Nanobody variants against a Bacteroidota carboxypeptidase regulatory-like domain

The binder covered a face of beta strands bearing aromatic and acidic side chains, along with a neighbouring helical stretch and the C-terminal tail. The target was a carboxypeptidase regulatory-like domain-containing protein from Bacteroidota, possibly a single domain of it, and the binder was a 116-residue nanobody. All structures and binding changes were computed, and none was measured in the lab.

Target sequence: MKIRNLLWMLLLPALLAGCKTEVIPSGDLFITTRYEGMAENNVEVWVYESWQQFQGYEYLVSGFTNDYGEITFTDLEPGKYYLEAEKEKSSYFVLSKVDSVEIVDGRQTNKILNLESPAK

Starting nanobody: QVQLQESGGGLVQPGGSLRLSCAASGDIPMIYYMGWYRQSPGKQRELVATIGRRSPTTHVYSVKGRFTISRENAKNAWYLQMNSLKPEDTGVYYCHARIFDDDDSWGQGTQVTVSS

Predicted structure:
Amino acid sequence: MKIRNLLWMLLLPALLAGCKTEVIPSGDLFITTRYEGMAENNVEVWVYESWQQFQGYEYLVSGFTNDYGEITFTDLEPGKYYLEAEKEKSSYFVLSKVDSVEIVDGRQTNKILNLESPAK
Amino acid sequence: QVQLQESGGGLVQPGGSLRLSCAASGDIPMIYYMGWYRQSPGKQRELVATIGRRSPTTHVYSVKGRFTISRENAKNAWYLQMNSLKPEDTGVYYCHARIFDDDDSWGQGTQVTVSS
């Protein structure tokens, strides 16, 4: 009886804490990948939280752009991120781009990654 | 800024091999994309092969099964292994790097001559 009442009193703060999860600041990142002015599908995109994590290949999240050249990463903490995109177009030809972006609480940030062709 | 220096060019007989090296110095962590280009006499400069950060460190981009591009991150260098060389491979070979938040960098070029 005493243990049951004590456990109930201790559990009440945990229930209230669970209801506050929406307080965590976050923003969304909408990426469009392009090549030569047109949407480029199936581009792999990596998101890094710092330059050091970029150098160490320690990405936060990754994914491929869809048939419209689009991908969304959700629930990112506000701050600066580094973006890396790559696609193998052929056995000797890789498209790539590295950029940065600022994520703002409560907003979707839209970023276009213009993949760079081989130098001319 | 990043500086690039090519080496390993020269004169070779048809069917021979050369290994080109490109060494980078300066702001190396900013490089995310590397490539080899060549310019043959009377022609425009053309792409040979590229390699990105996410590519395997030894990455076979076979131009008709004869050339291999690779990188050695510990040395800040990348390579073009050229096998079964032909007279039409004669030209000046350039290495190229793309640098985050900076201009591209080019080497000065190294001459490759394939002649009997």

Numbering is sequential along each chain and follows no antibody scheme. Every swap was made in the binder, and each variant was built on the running best, initially the starting design.

Tyr32Phe/Arg98Asn/Phe100Trp changed CDR1 and CDR3. Tyr32 had rested on target Val98, Arg98 had formed a salt bridge with target Glu116, and Phe100 had lain against target Trp51, Tyr82, Val98 and Asp99. Following these swaps, the complex was predicted to be less stable. Phe32 added contacts with target Ser96 and Glu116, but Asn98 gave up the salt bridge and Trp100 left both aromatic partners. Framework hydrogen bonds to the target's tail also disappeared. Any of these losses could have contributed.

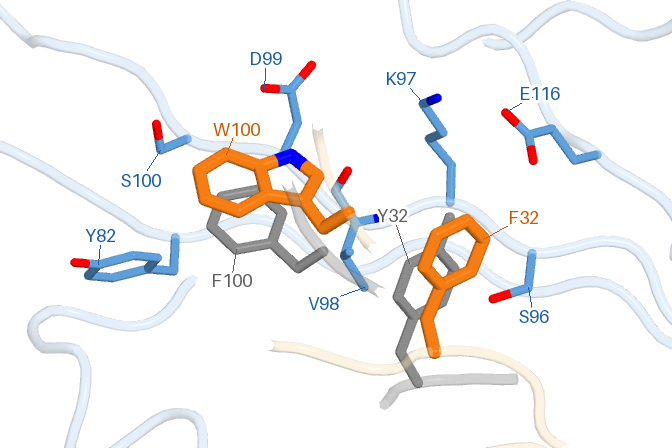
Phe100Trp and Tyr32Phe near target Tyr82, Val98 and Glu116, with old side chains gray, new ones orange and target residues blue. In every panel, a dashed line is a polar contact in that particular model; only those that persist from model to model count as bonds in the text.

Met30Tyr replaced a CDR1 methionine that leaned on target Trp51. The variant seemed, in the prediction, to bind about as strongly as the running best. Tyr30 met the same tryptophan, so a ring apparently offered little over a flexible chain. Met30 stayed.

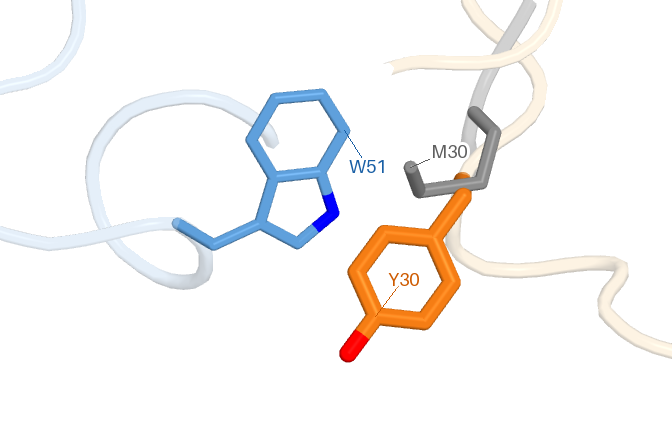
Met30Tyr beside target Trp51.

Met30Ser put a small polar residue in place of that same methionine against target Trp51. The computed result was a gain in affinity, and this became the running best. Ser30 still touched the tryptophan, suggesting that bulk was unnecessary here, though the contacts did not explain the gain.

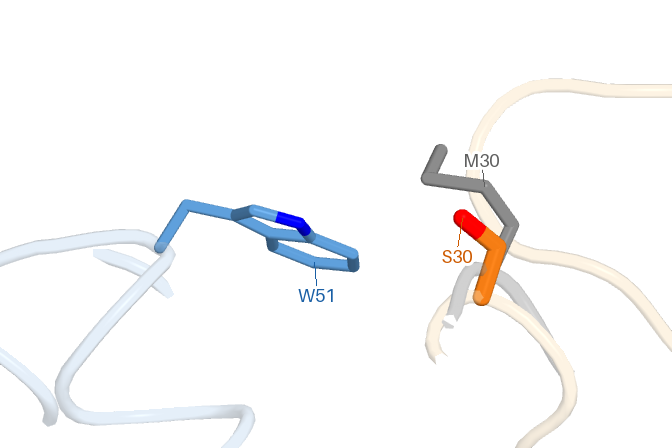
Met30Ser beside target Trp51.

Arg54Gly/Thr58Asp/Arg98Ser removed two arginines. In CDR2, Arg54 had contacted target Trp46, Tyr57, Glu84 and Glu86 and hydrogen-bonded to Tyr48. Thr58 had no lasting partner, and Arg98 had paired with target Glu116. The variant was modelled to associate far less readily than the running best. The binder shifted, Gly54 only grazed target Tyr57, and neither Asp58 nor Ser98 held a contact. Losing two positive charges and adding a negative one probably suited this acidic surface poorly.

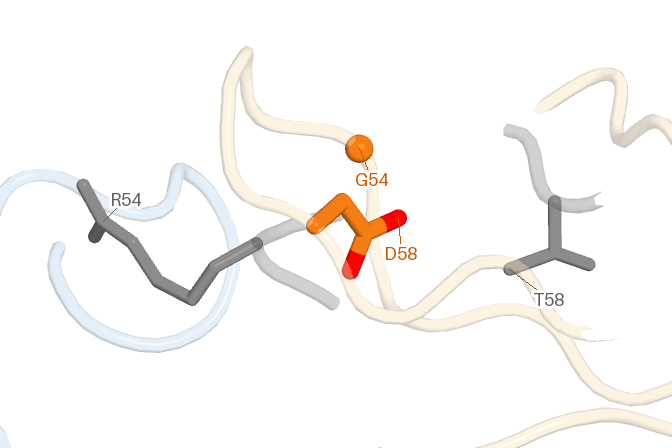
Arg54Gly and Thr58Asp, with the old binder laid onto the new pose and no target residue near enough to draw.

Tyr33Arg/Gly52Thr/Thr57Ile altered CDR1 and CDR2. Tyr33 had lain on target Val94 and Ser96, bonding to the former's backbone. Gly52 had skimmed target Glu86 and Val94, and Thr57 had no steady partner. Predicted association was favored over the running best, and all three swaps were carried forward. Arg33 hydrogen-bonded to target Ser96 and the backbones of Val94 and Glu116, and reached Pro118. Thr52 hydrogen-bonded to target Glu86, while Ile57 stayed unengaged. Binder Arg54 also gained a salt bridge to target Glu84. The added polar contacts plausibly helped, but no swap was tested alone.

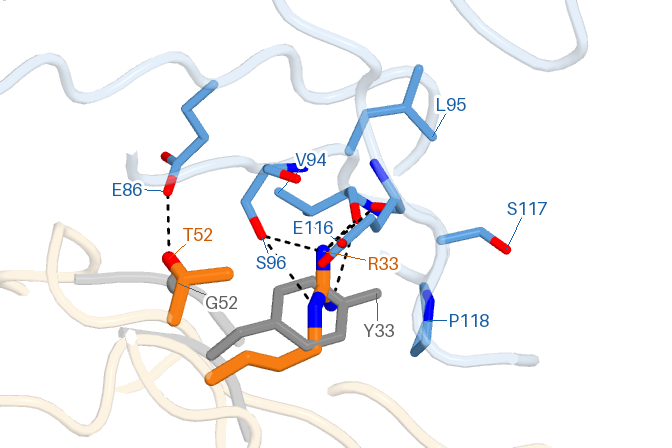
Tyr33Arg and Gly52Thr among target Glu86, Val94, Ser96, Glu116 and Pro118.

Thr52Val/Arg54Gly took away the hydroxyl bonded to target Glu86 and the arginine that engaged target Trp46, Tyr48 and Glu84. The modelled complex was much less stable. The binder moved, leaving both new residues with only glancing contacts. Valine has threonine's shape without its hydroxyl, and glycine has no side chain, so the acidic pair probably went short of partners.

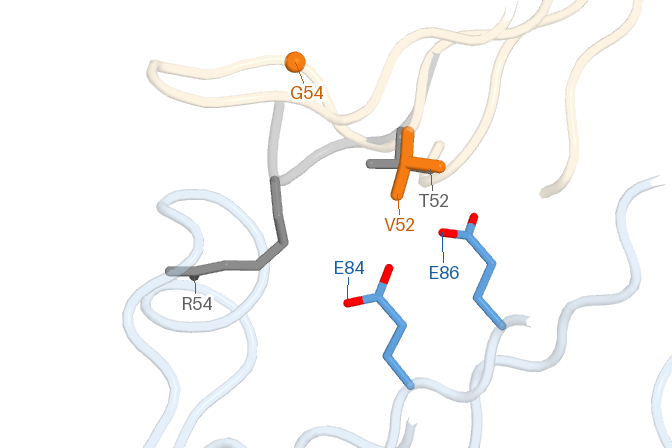
Arg54Gly and Thr52Val near target Glu84 and Glu86, with the old binder laid onto the new pose.

Ser30Gly/Arg53Lys changed the serine on target Trp51 and a CDR2 arginine. Arg53 had packed against target Phe54 and Tyr57, hydrogen-bonded to both and to Tyr48, and formed a salt bridge with Glu84. This variant was predicted to bind far less strongly than the running best. Lys53 kept all those interactions, whereas Gly30 nearly lost the tryptophan and binder Tyr32 lost its bond to target Glu116. A looser CDR1 or the absence of arginine's flat, multiply bonding tip might have been responsible, but the contacts did not settle it.

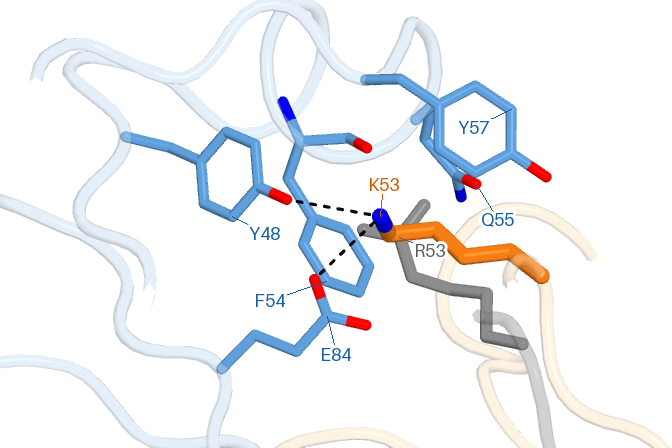
Arg53Lys among target Tyr48, Phe54, Tyr57 and Glu84.

Pro29Arg/Arg53Lys/Arg54Gln replaced a CDR1 proline resting on target Gln55, plus both arginines paired with target Glu84. The prediction pointed to a large loss in affinity. No reliable binding arrangement emerged, so new contacts could not be read. Glutamine's lack of charge and the loss of proline's rigidity were both possible causes.

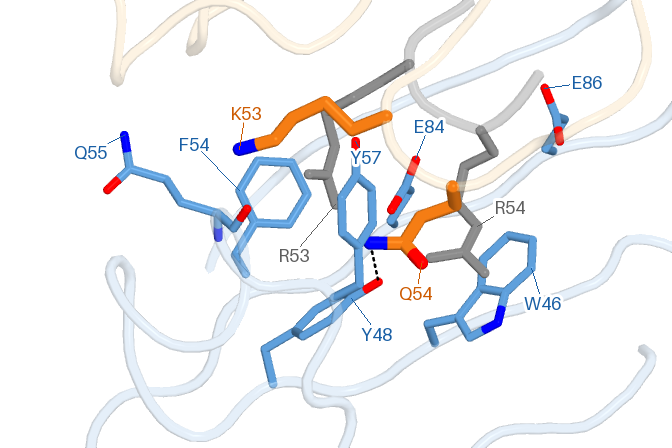
Arg53Lys and Arg54Gln near target Trp46, Tyr48, Tyr57 and Glu84.

Ser30Ile placed a branched hydrophobe where serine had touched target Trp51. The variant was expected to associate less readily than the running best. Ile30 reached target Phe54 as well as Trp51, but binder Pro29 came off target Gln55. Since tyrosine had matched methionine, size alone was an unlikely explanation, and branching near the backbone may have disturbed the loop.

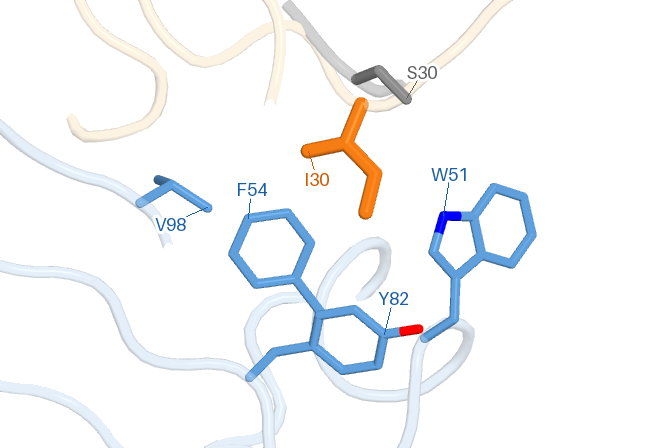
Ser30Ile near target Trp51, Phe54, Tyr82 and Val98.

Thr52Val/Arg53Ile/Phe100Val changed the threonine bonded to target Glu86, the arginine paired with target Glu84, and the ring lying between target Trp51, Tyr82 and Val98 to Ser100. Computed association was strongly disfavored relative to the running best. In a shifted pose, Val52 merely brushed target Ser96 and Ile53 retained only target Phe54, while Val100 kept most of its neighbours. The loss of CDR2's polar bonds seemed the likelier cause, though it was not isolated.

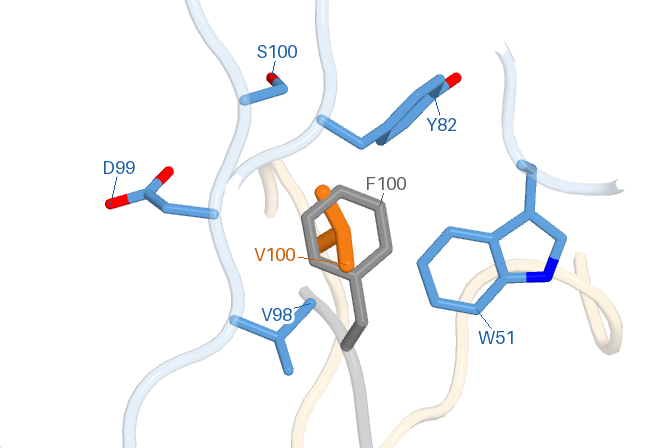
Phe100Val among target Trp51, Tyr82, Val98, Asp99 and Ser100.

Ser55Thr/Ile99Phe changed a CDR2 and a CDR3 residue, neither in steady contact with the target. Following these swaps, the complex was predicted to be more stable, and both were kept in the running best. Thr55 hydrogen-bonded to target Glu86, perhaps because its methyl group oriented the hydroxyl, while Phe99 found no partner. Binder Arg33 traded its bonds to target Val94 and Ser96 for a salt bridge with Glu116, and binder Ile57 settled on target Tyr92. Either swap could have driven the gain.

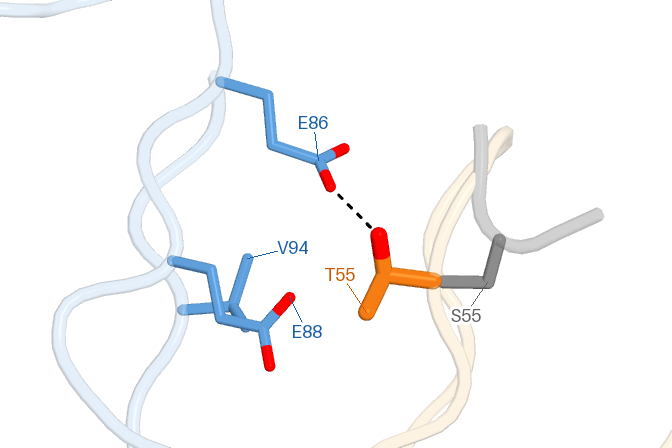
Ser55Thr near target Glu86, Glu88 and Val94.

Thr52Val/Arg54Gly was tried again on this new background, where Thr52 still bonded to target Glu86 and Arg54 to target Tyr48 and Glu84. The variant appeared in the model to bind far less strongly than the running best. It had no dependable pose, so the added hydrogen bond from Thr55 apparently could not compensate.

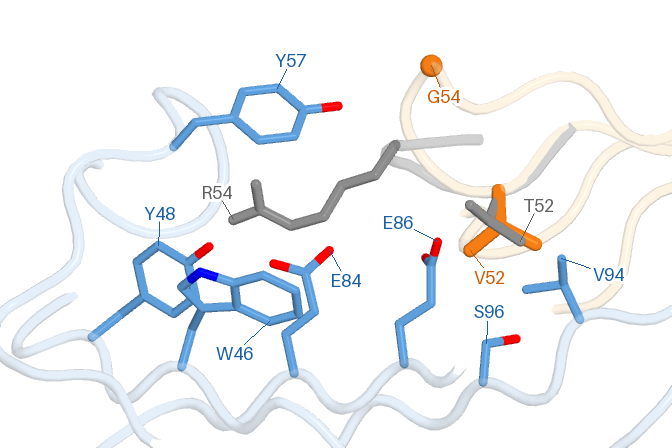
Arg54Gly and Thr52Val near target Trp46, Tyr48, Glu84 and Glu86, with the variant laid onto the earlier design's pose.

Arg53Gln/Arg54Ile/Arg98Gln neutralized three arginines. The first two had paired with target Glu84, and the third with target Glu116, close to the like-charged Lys97. The computed verdict was a large loss in affinity. The binder could not be placed with confidence, plausibly because three salt bridges were removed at once.

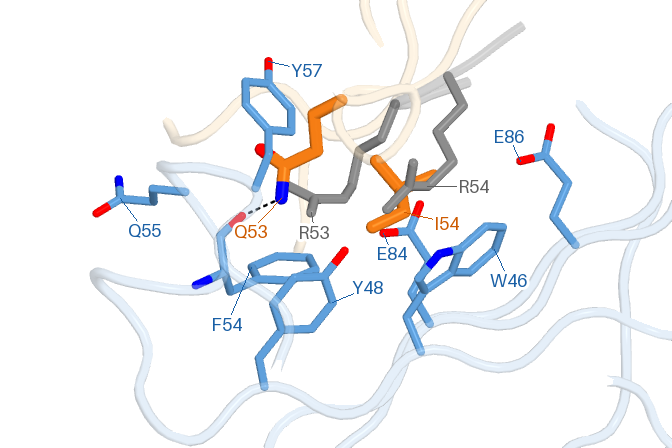
Arg53Gln and Arg54Ile near target Trp46, Tyr48, Tyr57 and Glu84.

Arg54Tyr alone replaced the arginine that lay on target Trp46, hydrogen-bonded to Tyr48 and paired with Glu84. The variant was predicted to associate far less readily than the running best. Tyr54 preserved the packing and the hydrogen bond and also touched target Tyr57, but could not form the salt bridge. This single swap suggested that positive charge mattered here, consistent with the glycine, glutamine and isoleucine variants.

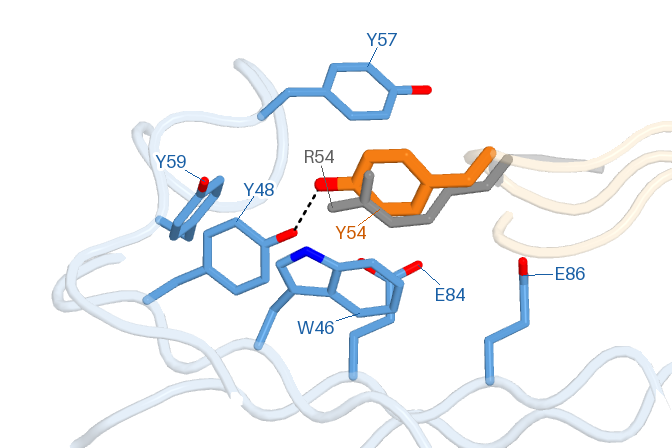
Arg54Tyr among target Trp46, Tyr48, Tyr57, Glu84 and Glu86.

Arg54Tyr/Arg98Asn removed the arginines paired with target Glu84 and Glu116, respectively. Modelled association was heavily disfavored relative to the running best. Tyr54 sat as before, Asn98 held no contact, and binder Arg33 also lost its salt bridge to target Glu116. Because Arg54Tyr was already so costly alone, the share due to Arg98Asn remained unclear.

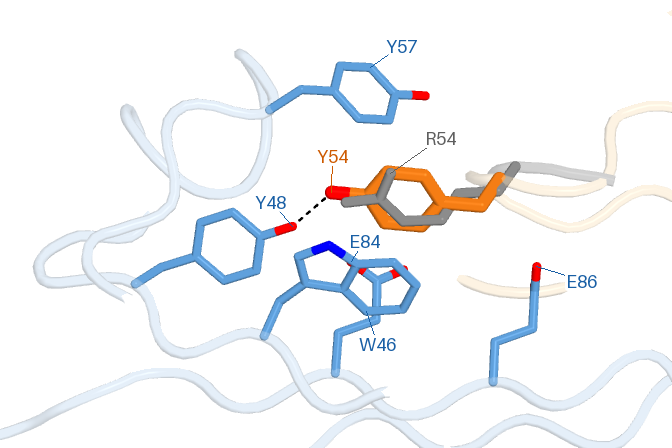
Arg54Tyr near target Trp46, Tyr48 and Glu84 in the Arg54Tyr/Arg98Asn variant.

Arg54Tyr/Asp102Asn changed the arginine on target Glu84 and a CDR3 aspartate that paired with target Lys97 while lying near the like-charged Glu116. The computed complex was much less stable. No trustworthy pose was found. Any relief of repulsion at position 102 apparently failed to offset the removal of two salt bridges.

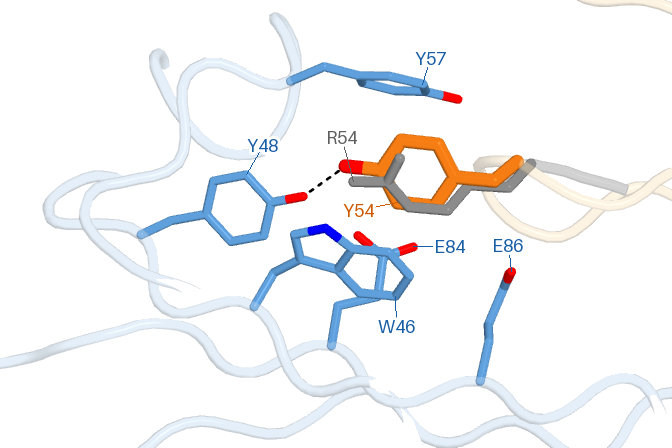
Arg54Tyr near target Trp46, Tyr48 and Glu84 in the Arg54Tyr/Asp102Asn variant.

The best design overall carried Met30Ser/Tyr33Arg/Gly52Thr/Ser55Thr/Thr57Ile/Ile99Phe. It was predicted to bind far better than the starting nanobody, with a confidently modelled interface.

Final nanobody: QVQLQESGGGLVQPGGSLRLSCAASGDIPSIYRMGWYRQSPGKQRELVATITRRTPITHVYSVKGRFTISRENAKNAWYLQMNSLKPEDTGVYYCHARFFDDDDSWGQGTQVTVSS

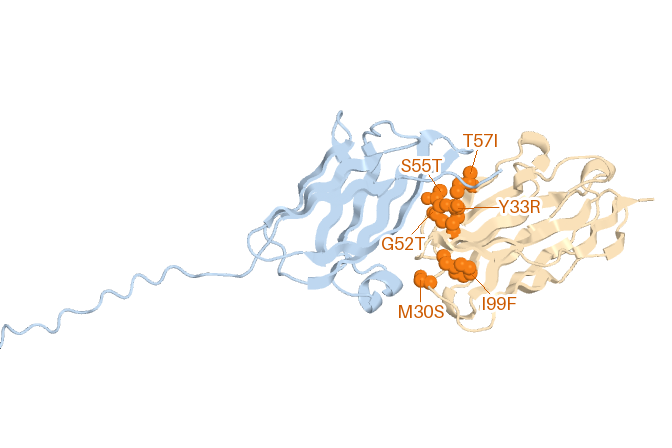
The whole final complex, with the target pale blue, the binder pale orange and the side chains that differ from the start as orange spheres.

The predictions favored a binder that met the target's glutamates with positive charges and hydroxyls. CDR2 was central, with Arg53 and Arg54 pairing with target Glu84 amid the rings of Trp46, Tyr48, Phe54 and Tyr57, and Thr52 and Thr55 bonding to target Glu86. The evidence was clearest for arginine at 54. Every variant that changed Arg53 or Arg98 also fared worse, but always alongside other swaps.

Elsewhere, the favored design placed Arg33 and Arg98 against target Glu116, Asp102 against target Lys97, and Phe100 in the patch around target Trp51, Tyr82 and Val98. Binder Tyr37, Leu47 and Thr50 held the target's tail at Pro118 and Ala119, and a small serine did best at binder position 30. The predictions argued against neutral residues at 54, against stripping polar groups from CDR2, and against adding hydrophobic bulk at 30 merely to gain contacts.